An isoleucine lay at the heart of this site, on a helix where its greasy side chain was surrounded by glutamates and lysines. It belonged to the target, a DUF302 domain-containing protein from Caldisphaera, and facing it was a helical minibinder of 79 residues.

The target sequence: MIITYKSKYDFNELKIKLESSIIKKGMRIFSIIDHSKNAVSVGMKMNRSLLYIFGNPRNGTLLMYKDMRIGIILPLKILIWEDENKNLLISYFTIYETLKSFKLKDEELEIAKNIDINIIDILKDLGNEVDKLL

The starting binder: MIEDYYEFLEDLFDNNDNPTLDDLFEVIIEYMEKYDDVDYVDDITYAILQAYVILSEAIEDGYSVEELKDLLEERIEEQ

The two are predicted to dock like this:
Amino acid sequence: MIITYKSKYDFNELKIKLESSIIKKGMRIFSIIDHSKNAVSVGMKMNRSLLYIFGNPRNGTLLMYKDMRIGIILPLKILIWEDENKNLLISYFTIYETLKSFKLKDEELEIAKNIDINIIDILKDLGNEVDKLL
Amino acid sequence: MIEDYYEFLEDLFDNNDNPTLDDLFEVIIEYMEKYDDVDYVDDITYAILQAYVILSEAIEDGYSVEELKDLLEERIEEQ
Repeated sequence: MIITYKSKYDFNELKIKLESSIIKKGMRIFSIIDHSKNAVSVGMKMNRSLLYIFGNPRNGTLLMYKDMRIGIILPLKILIWEDENKNLLISYFTIYETLKSFKLKDEELEIAKNIDINIIDILKDLGNEVDKLL
Repeated sequence: MIEDYYEFLEDLFDNNDNPTLDDLFEVIIEYMEKYDDVDYVDDITYAILQAYVILSEAIEDGYSVEELKDLLEERIEEQ
């Protein structure tokens, strides 16, 4: 499920707050994909959109030991993006509901739930939740 | 690059006996504004963010400015 928060920071402030929050949680940023830069590379325009691909390699490896297909779901993903009105938004793809479709034990599903809770705590520090109809 | 960030931190600690989280945040913002176009997390940016987190936690734990300077020197020696 994708949840979205409206940032209370401007773009550079949001980048620093998000990146430092990820590091403070003991996670690593594996990649940042710049969708608007990719659009320019093919002669098109897009408002700013950065996809952060991040996580804890240990927790990711432990989950993938149970089912290697979980490697499609992990690493974790947060998108910071501008809407048509130039609002700066933060979207997170939650993992708990998706991982419920896998044959995981309750303890592993609780780990997935706690991961989502920790990321949502970061989002609450960065902004306010918006209507899910966005 | 990282040396410029360390210089900004040294200036903060030399001129402020009681740095706050807001003071520390303004330093990393000032650094990022000087180096526009830093849109990815390479090893240098990672080290800068780690230093920011370490010093932020130290301020929250009540470290003196002298203790913050000691932490900064340890970071510089590790680089």

That isoleucine was the target's Ile16, and the binder's second helix covered it with Phe25, Ile28, Ile29 and Met32. The binder's third helix ran past the target's Glu19, Ser20, Ile23 and Lys24, while the connecting loop reached toward the target's strands. Each trial made substitutions in the best design so far, the parent, and was compared with it. No experiment stands behind any of this: structures and binding outcomes alike are computed predictions.

## Trial 1: Position 53

One change was made to the binder, Val53Met, and the predicted outcome was a decline in binding. Valine had rested against the target's Ser20 and Lys24. The variant could not be placed reliably, so it was only an inference that the longer methionine fitted poorly between the helices. The starting design remained the parent.

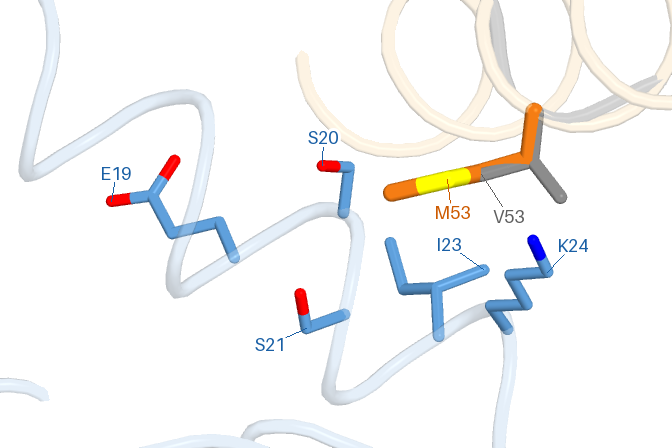
Val53Met laid onto the parent's pose near target Ser20 and Lys24, with the old side chain gray, the new one orange and target residues blue. These views use one predicted model apiece and draw its polar contacts as dashes; the text follows the consensus of the predictions, so the two can differ.

## Trial 2: Position 28

With Ile28Tyr in place, the binder was expected to bind worse. The original isoleucine had met the target's Ile16, hydrocarbon against hydrocarbon. No dependable pose emerged for the variant, but a large ring tipped with a hydroxyl may have been too much for that space. Isoleucine stayed.

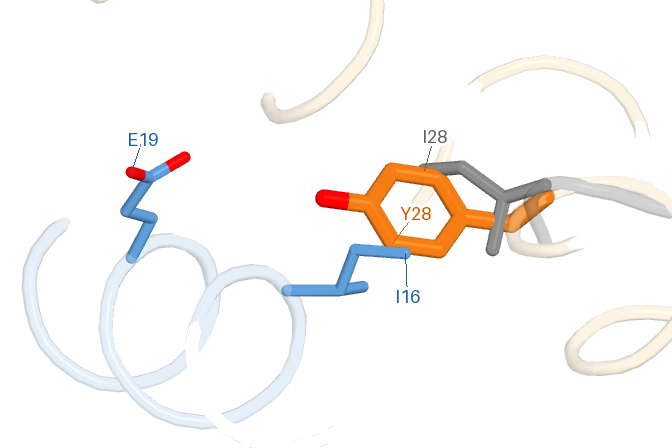
Ile28Tyr on the parent's pose, beside target Ile16 and Glu19.

## Trial 3: A glycine and three tryptophans

For Phe25Gly/Tyr46Trp/Val53Trp/Glu57Trp, the computed verdict was strongly detrimental. The binder's Phe25 had spanned target Glu13, Ile16 and Lys17, and glycine left no side chain to do so. The tryptophans added bulk where the parent met target Ser20, Ile23, Lys24 and Arg28. Either a hole or crowding could explain why the variant found no convincing pose, and it was dropped.

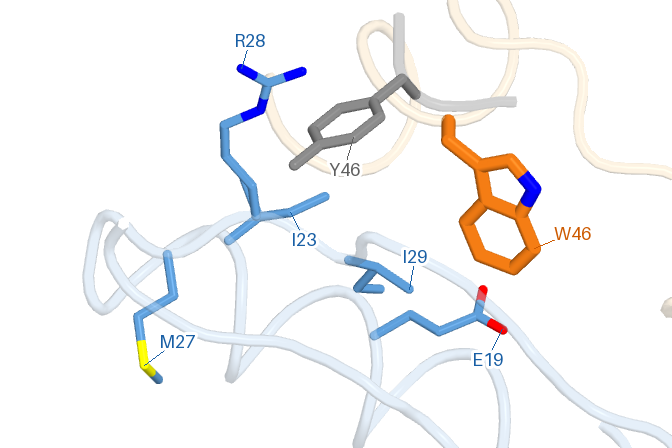
Tyr46Trp overlaid on the parent's pose, near target Ile23, Arg28 and Ile29.

## Trial 4: Positions 28, 32, 39 and 49

Introduced into the binder, Ile28Glu/Met32Glu/Asp39Ile/Leu49Ala gave a predicted affinity that was severely compromised. Two hydrophobic partners of target Ile16 became carboxylates, which are costly to bury, and alanine cut short the leucine that had reached target Glu19 and Ile23. Removing the binder's Asp39 might have eased repulsion from target Asp34, but any benefit was hidden. The new pose was uncertain, and the parent stood.

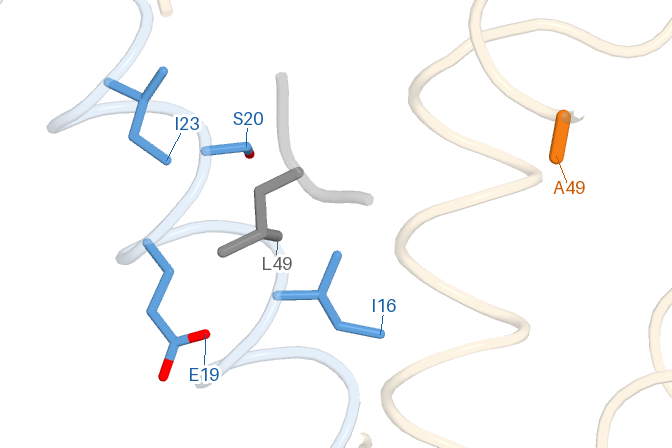
Leu49Ala on the parent's pose, facing target Glu19, Ser20 and Ile23.

## Trial 5: Along the third helix

According to the model, Leu49Met/Tyr52Asp/Val53Ala/Glu60Ala greatly decreased binding. The binder's Leu49, Tyr52 and Val53 had covered the target helix from Glu19 to Lys24, whereas its Glu60 only grazed that lysine. Trading a ring for a short acid and shrinking the valine probably uncovered target Ser20, although no trustworthy pose was available to show it. Nothing was carried forward.

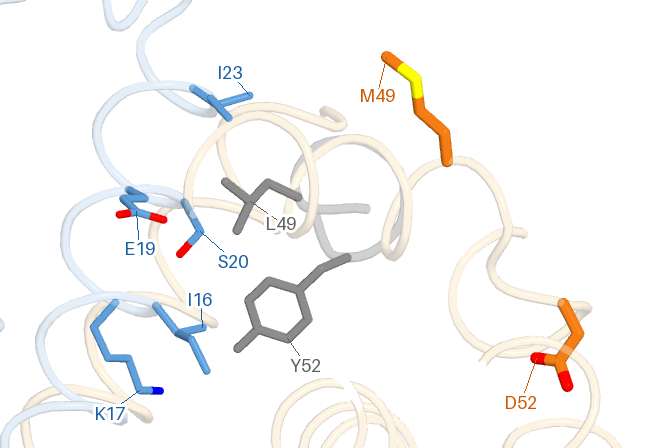
Leu49Met and Tyr52Asp on the parent's pose, with target Glu19, Ser20 and Ile23.

## Trial 6: Positions 29, 36 and 50

The binder received Ile29Leu/Asp36Lys/Gln50Glu, and the predicted outcome was an improvement. Leu29 kept the contacts with target Glu13 and Ile16 and added Asn12, while the binder's Leu49 gained target Ser20. Binder position 36 still had no lasting contact, and position 50 still only brushed target Ile23. Leucine's different branching may have suited the surface, but no substitution was tested alone. This variant became the parent.

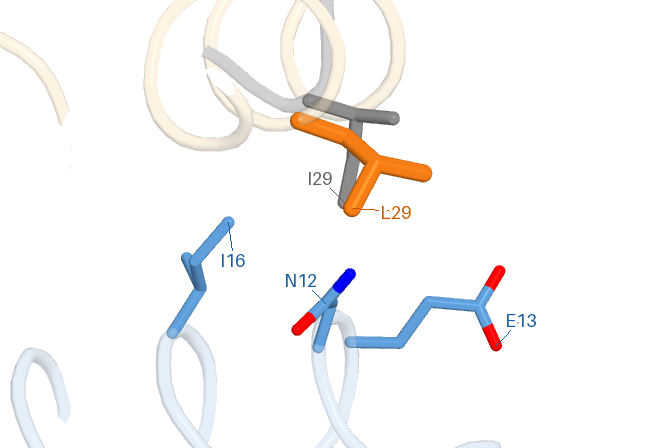
Ile29Leu beside target Asn12, Glu13 and Ile16.

## Trial 7: Positions 40, 46 and 60

With Tyr40Trp/Tyr46Gln/Glu60Pro in place, the binder was expected to bind far worse. Its Tyr46 had leaned on target Ile23 and hydrogen-bonded to the backbone of target Ile29, while the other two positions made only glancing contact. Losing that tyrosine was one suspect, but proline disrupts helices and tryptophan needs room. Without a reliable pose the causes could not be separated, and the parent was kept.

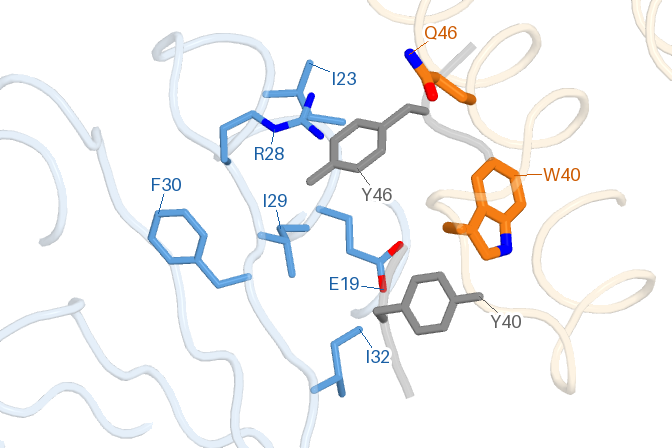
Tyr46Gln and Tyr40Trp on the parent's pose, near target Ile23, Ile29 and Ile32.

## Trial 8: Positions 8, 17 and 48

For Phe8Met/Asp17Pro/Ile48Val, the computed verdict was essentially inconsequential. None of these binder positions touched the target consistently, before or after, which fitted the lack of a clear effect from the set. The parent stayed as it was.

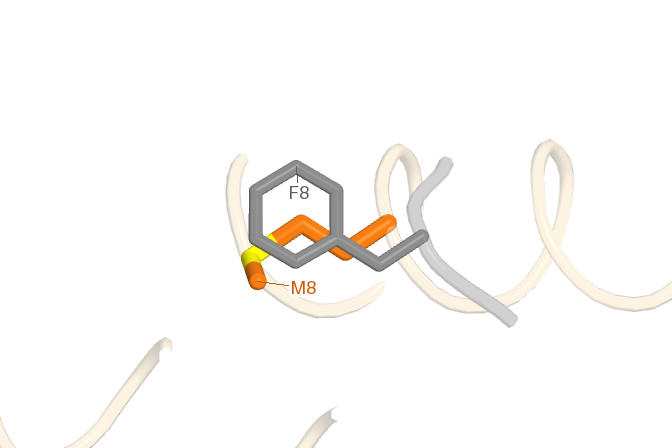
Phe8Met, with no target residue near enough to draw.

## Trial 9: Positions 28, 37 and 52

Introducing Ile28Trp/Asp37Gln/Tyr52Leu left the predicted affinity badly compromised. As in trial 2, a large aromatic replaced an isoleucine lying against target Ile16, again suggesting limited room. The binder also lost the ring that had covered target Ser20, while its Asp37 had held no steady contact. The variant could not be positioned with confidence and was set aside.

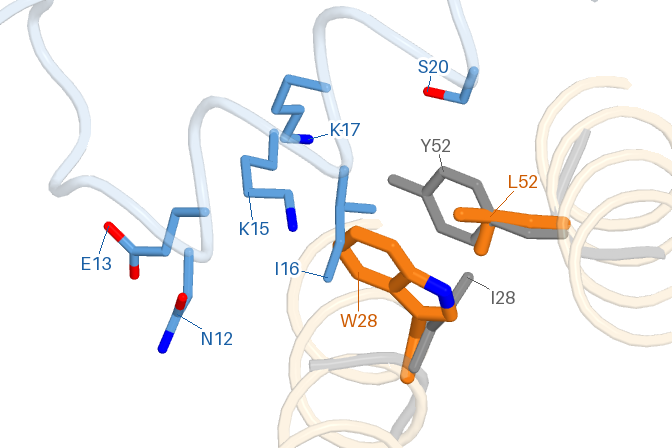
Ile28Trp and Tyr52Leu overlaid on the parent's pose, around target Ile16 and Ser20.

## Trial 10: Positions 25, 29, 32 and 36

According to the model, Phe25Leu/Leu29Ile/Met32Leu/Lys36Asp decreased binding. Leu25 held target Glu13 and Ile16 but fell short of Lys17. The binder's restored Ile29 lost target Ile16, although Leu32 kept it. Elsewhere, binder Val41 gained target Ile32 and binder Tyr52 gained target Ile16, while binder Leu49 lost target Ser20. Greasiness alone was apparently not enough on the second helix, where reach and shape seemed to matter. The parent was retained.

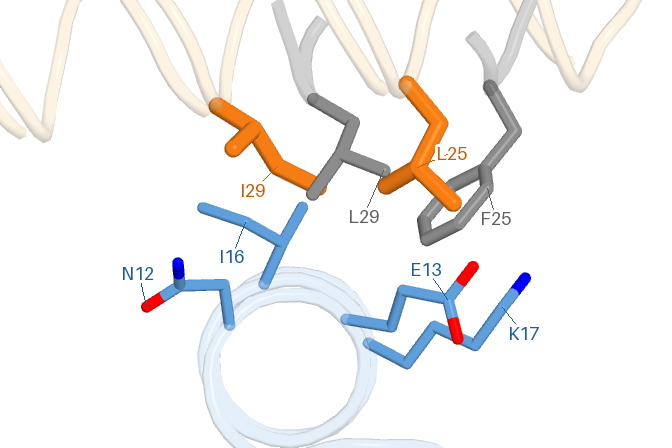
Phe25Leu and Leu29Ile against target Asn12, Glu13, Ile16 and Lys17.

## Trial 11: Positions 39, 46, 52 and 57

The change was Asp39Thr/Tyr46Trp/Tyr52Phe/Glu57His, and the predicted outcome was a steep decline. In this parent, Asp39 formed a salt bridge with target Lys37 and a backbone hydrogen bond with target Ile32. Threonine removed that charge, and histidine removed an acid beside target Lys24. Both tyrosine hydroxyls went as well. Weaker polar pairing was a plausible cause, but the pose was unresolved. The variant was discarded.

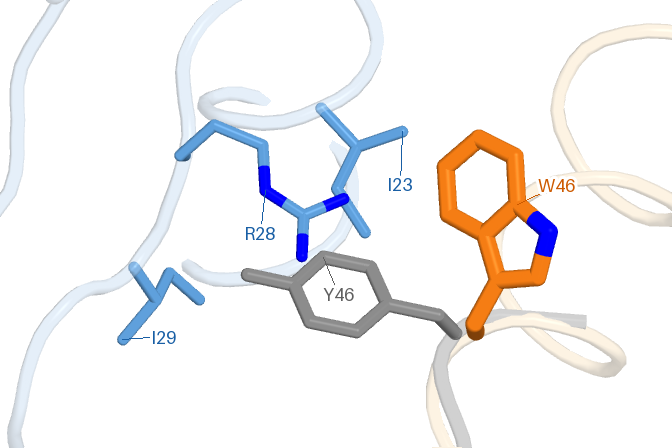
Tyr46Trp on the parent's pose, beside target Ile23, Arg28 and Ile29.

## Trial 12: Positions 29, 50 and 57

Carrying Leu29Pro/Glu50Gln/Glu57Tyr, the binder was expected to bind much worse. Proline, which cannot donate a helical hydrogen bond, landed just where the second helix met target Asn12, Glu13 and Ile16. Tyrosine replaced the glutamate lying against target Lys24, and binder position 50 returned to its starting residue. A distorted helix seemed likely, though no firm pose confirmed it. The parent stood.

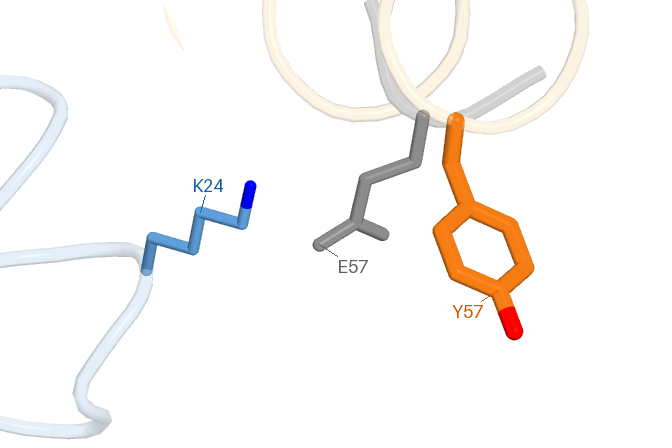
Glu57Tyr on the parent's pose, next to target Lys24.

## Trial 13: Positions 1, 26, 41 and 46

For Met1Ser/Glu26Ala/Val41Tyr/Tyr46Gln, the computed verdict was beneficial. The binder's Val41 had touched target Ile29, and the larger tyrosine stretched across both Ile29 and Ile32. Binder Val38 gained target Phe11 and a backbone hydrogen bond to Lys15, and binder Glu33 met target Asn12. Ser1 and Ala26 stayed clear of the target.

In exchange, binder Leu49 lost target Ser20, and Gln46 merely skimmed target Ile23, without the old hydrogen bond. Tyr46Gln, also part of trial 7, was therefore tolerable here, perhaps because the loop now covered more hydrophobic surface. All four substitutions passed into the new parent.

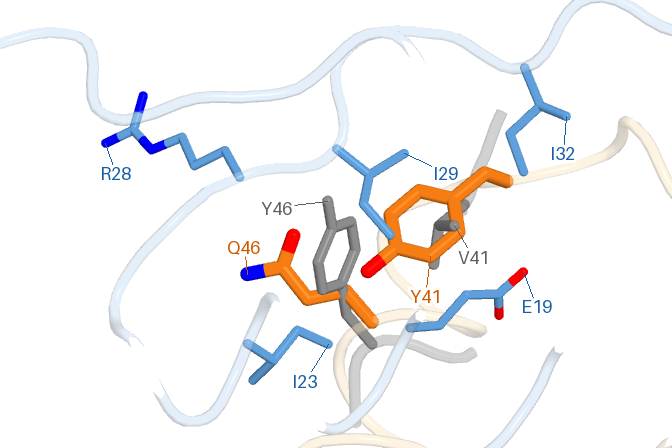
Val41Tyr and Tyr46Gln with target Ile23, Ile29 and Ile32.

## Trial 14: Positions 25, 39 and 50

Introduced together, Phe25Ser/Asp39Val/Glu50Val gave a modelled affinity that was heavily compromised. Serine removed the ring over target Ile16. The binder's Asp39 had lain against target Ile32 and Asp34 and paired with Lys37, a salt bridge that valine cannot make, while its Glu50 had scarcely reached the target. No credible pose remained, and the parent was kept.

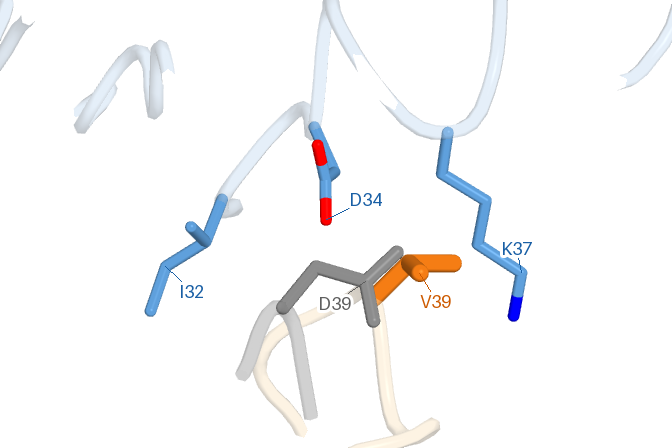
Asp39Val near target Ile32, Asp34 and Lys37.

## Trial 15: Position 25

According to the model, Phe25Ser alone sharply decreased binding. This isolated one substitution from the previous trial and showed that it sufficed for a large predicted loss. Phenylalanine had offered a broad nonpolar face to target Glu13, Ile16 and Lys17, which a small polar serine presumably could not replace. The variant had no secure placement, and Phe25 stayed.

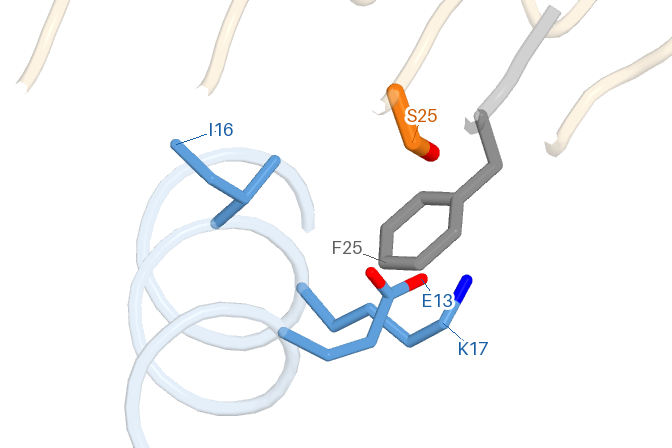
Phe25Ser facing target Glu13, Ile16 and Lys17.

## Trial 16: Positions 28, 29, 39 and 52

The binder received Ile28Val/Leu29Arg/Asp39Asn/Tyr52Phe, and the predicted outcome was a large decline. Beside target Ile16, one side chain shrank and another became charged. Asparagine gave up the charge that had paired with target Lys37, and the ring on target Ser20 lost its hydroxyl. With the pose in doubt, any of these could have contributed, and none was carried forward.

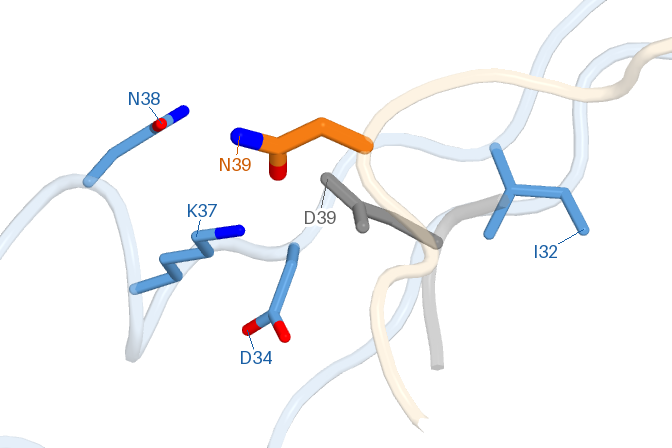
Asp39Asn among target Ile32, Asp34, Lys37 and Asn38.

## Trial 17: Position 37

With Asp37Gln in place, the binder was expected to bind better. The aspartate had only brushed target Lys37, and glutamine made no persistent contact. Nearby, binder Val38 traded target Phe11 and Leu50 for Asn12, binder Tyr41 gained target Glu19, and binder Glu33 stopped packing against target Asn12. Removing a charge from an acidic loop may have let it settle differently, an indirect effect. This variant became the parent.

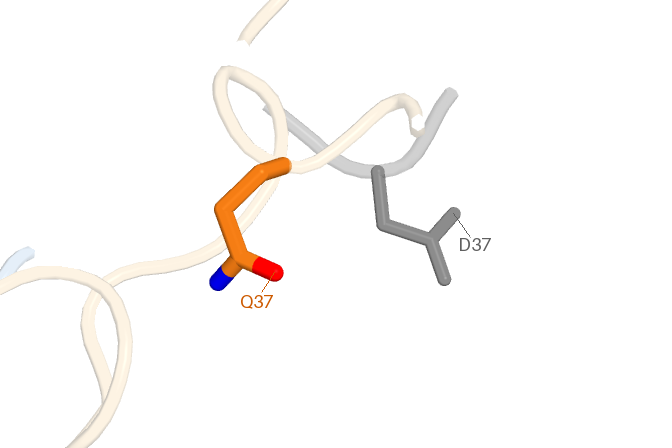
Asp37Gln, with the old binder laid onto the new pose and no target residue close enough to draw.

## Trial 18: Position 48

For Ile48Val, the computed verdict was strongly detrimental. Neither side chain engaged the target steadily, and the only loss was binder Val38's contact with target Asn12, so the contacts did not explain the size of the drop. Isoleucine may have supported the binder's own fold, but if so, that depended on context, since the same substitution had passed quietly with different companions in trial 8. The parent was kept.

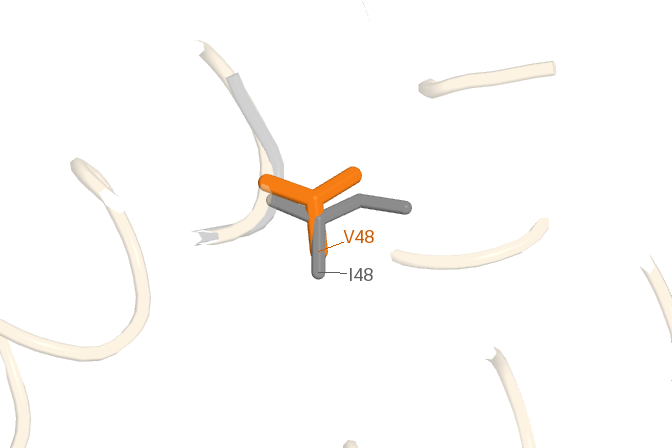
Ile48Val, with no target residue within drawing distance.

The best design overall was the one from trial 17, predicted to bind far better than the start. It carried Met1Ser/Glu26Ala/Ile29Leu/Asp36Lys/Asp37Gln/Val41Tyr/Tyr46Gln/Gln50Glu, and its interface was modelled with confidence.

Its sequence: SIEDYYEFLEDLFDNNDNPTLDDLFAVILEYMEKYKQVDYYDDITQAILEAYVILSEAIEDGYSVEELKDLLEERIEEQ

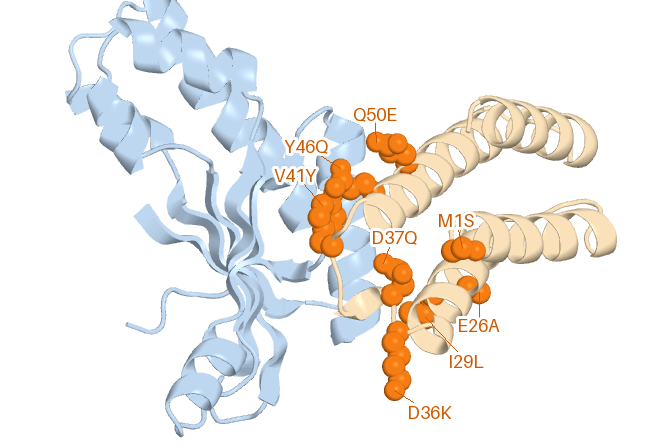
The whole final complex, with the target pale blue, the binder pale orange and side chains that differ from the start as orange spheres.

So what did this target want? The predictions favored a fitted hydrophobic cover for its Ile16, made of the binder's Phe25, Ile28, Leu29 and Met32. Single substitutions supported the broad ring at 25 and the compact aliphatic side chain at 28. On the third helix, the favored design set Leu49 against target Glu19 and Ile23, and Tyr52 and a small Val53 against target Ser20. Target Lys24 lay against binder Val53 and Glu57 and formed a salt bridge with Glu60.

In the binder's loop, the predictions favored neutral glutamine over aspartate at 37, with Val38 hydrogen-bonding through the backbone to target Lys15. They also favored a design with Tyr41 across target Glu19, Ile29 and Ile32, although that tyrosine, like Leu29, arrived with other substitutions. They went against serine at binder position 25, tyrosine at 28, methionine at 53 and, in the final design, valine at 48. Less directly, through combined substitutions, they warned against charges facing target Ile16, prolines in the contact helices, and replacing the binder's Asp39 or Tyr52.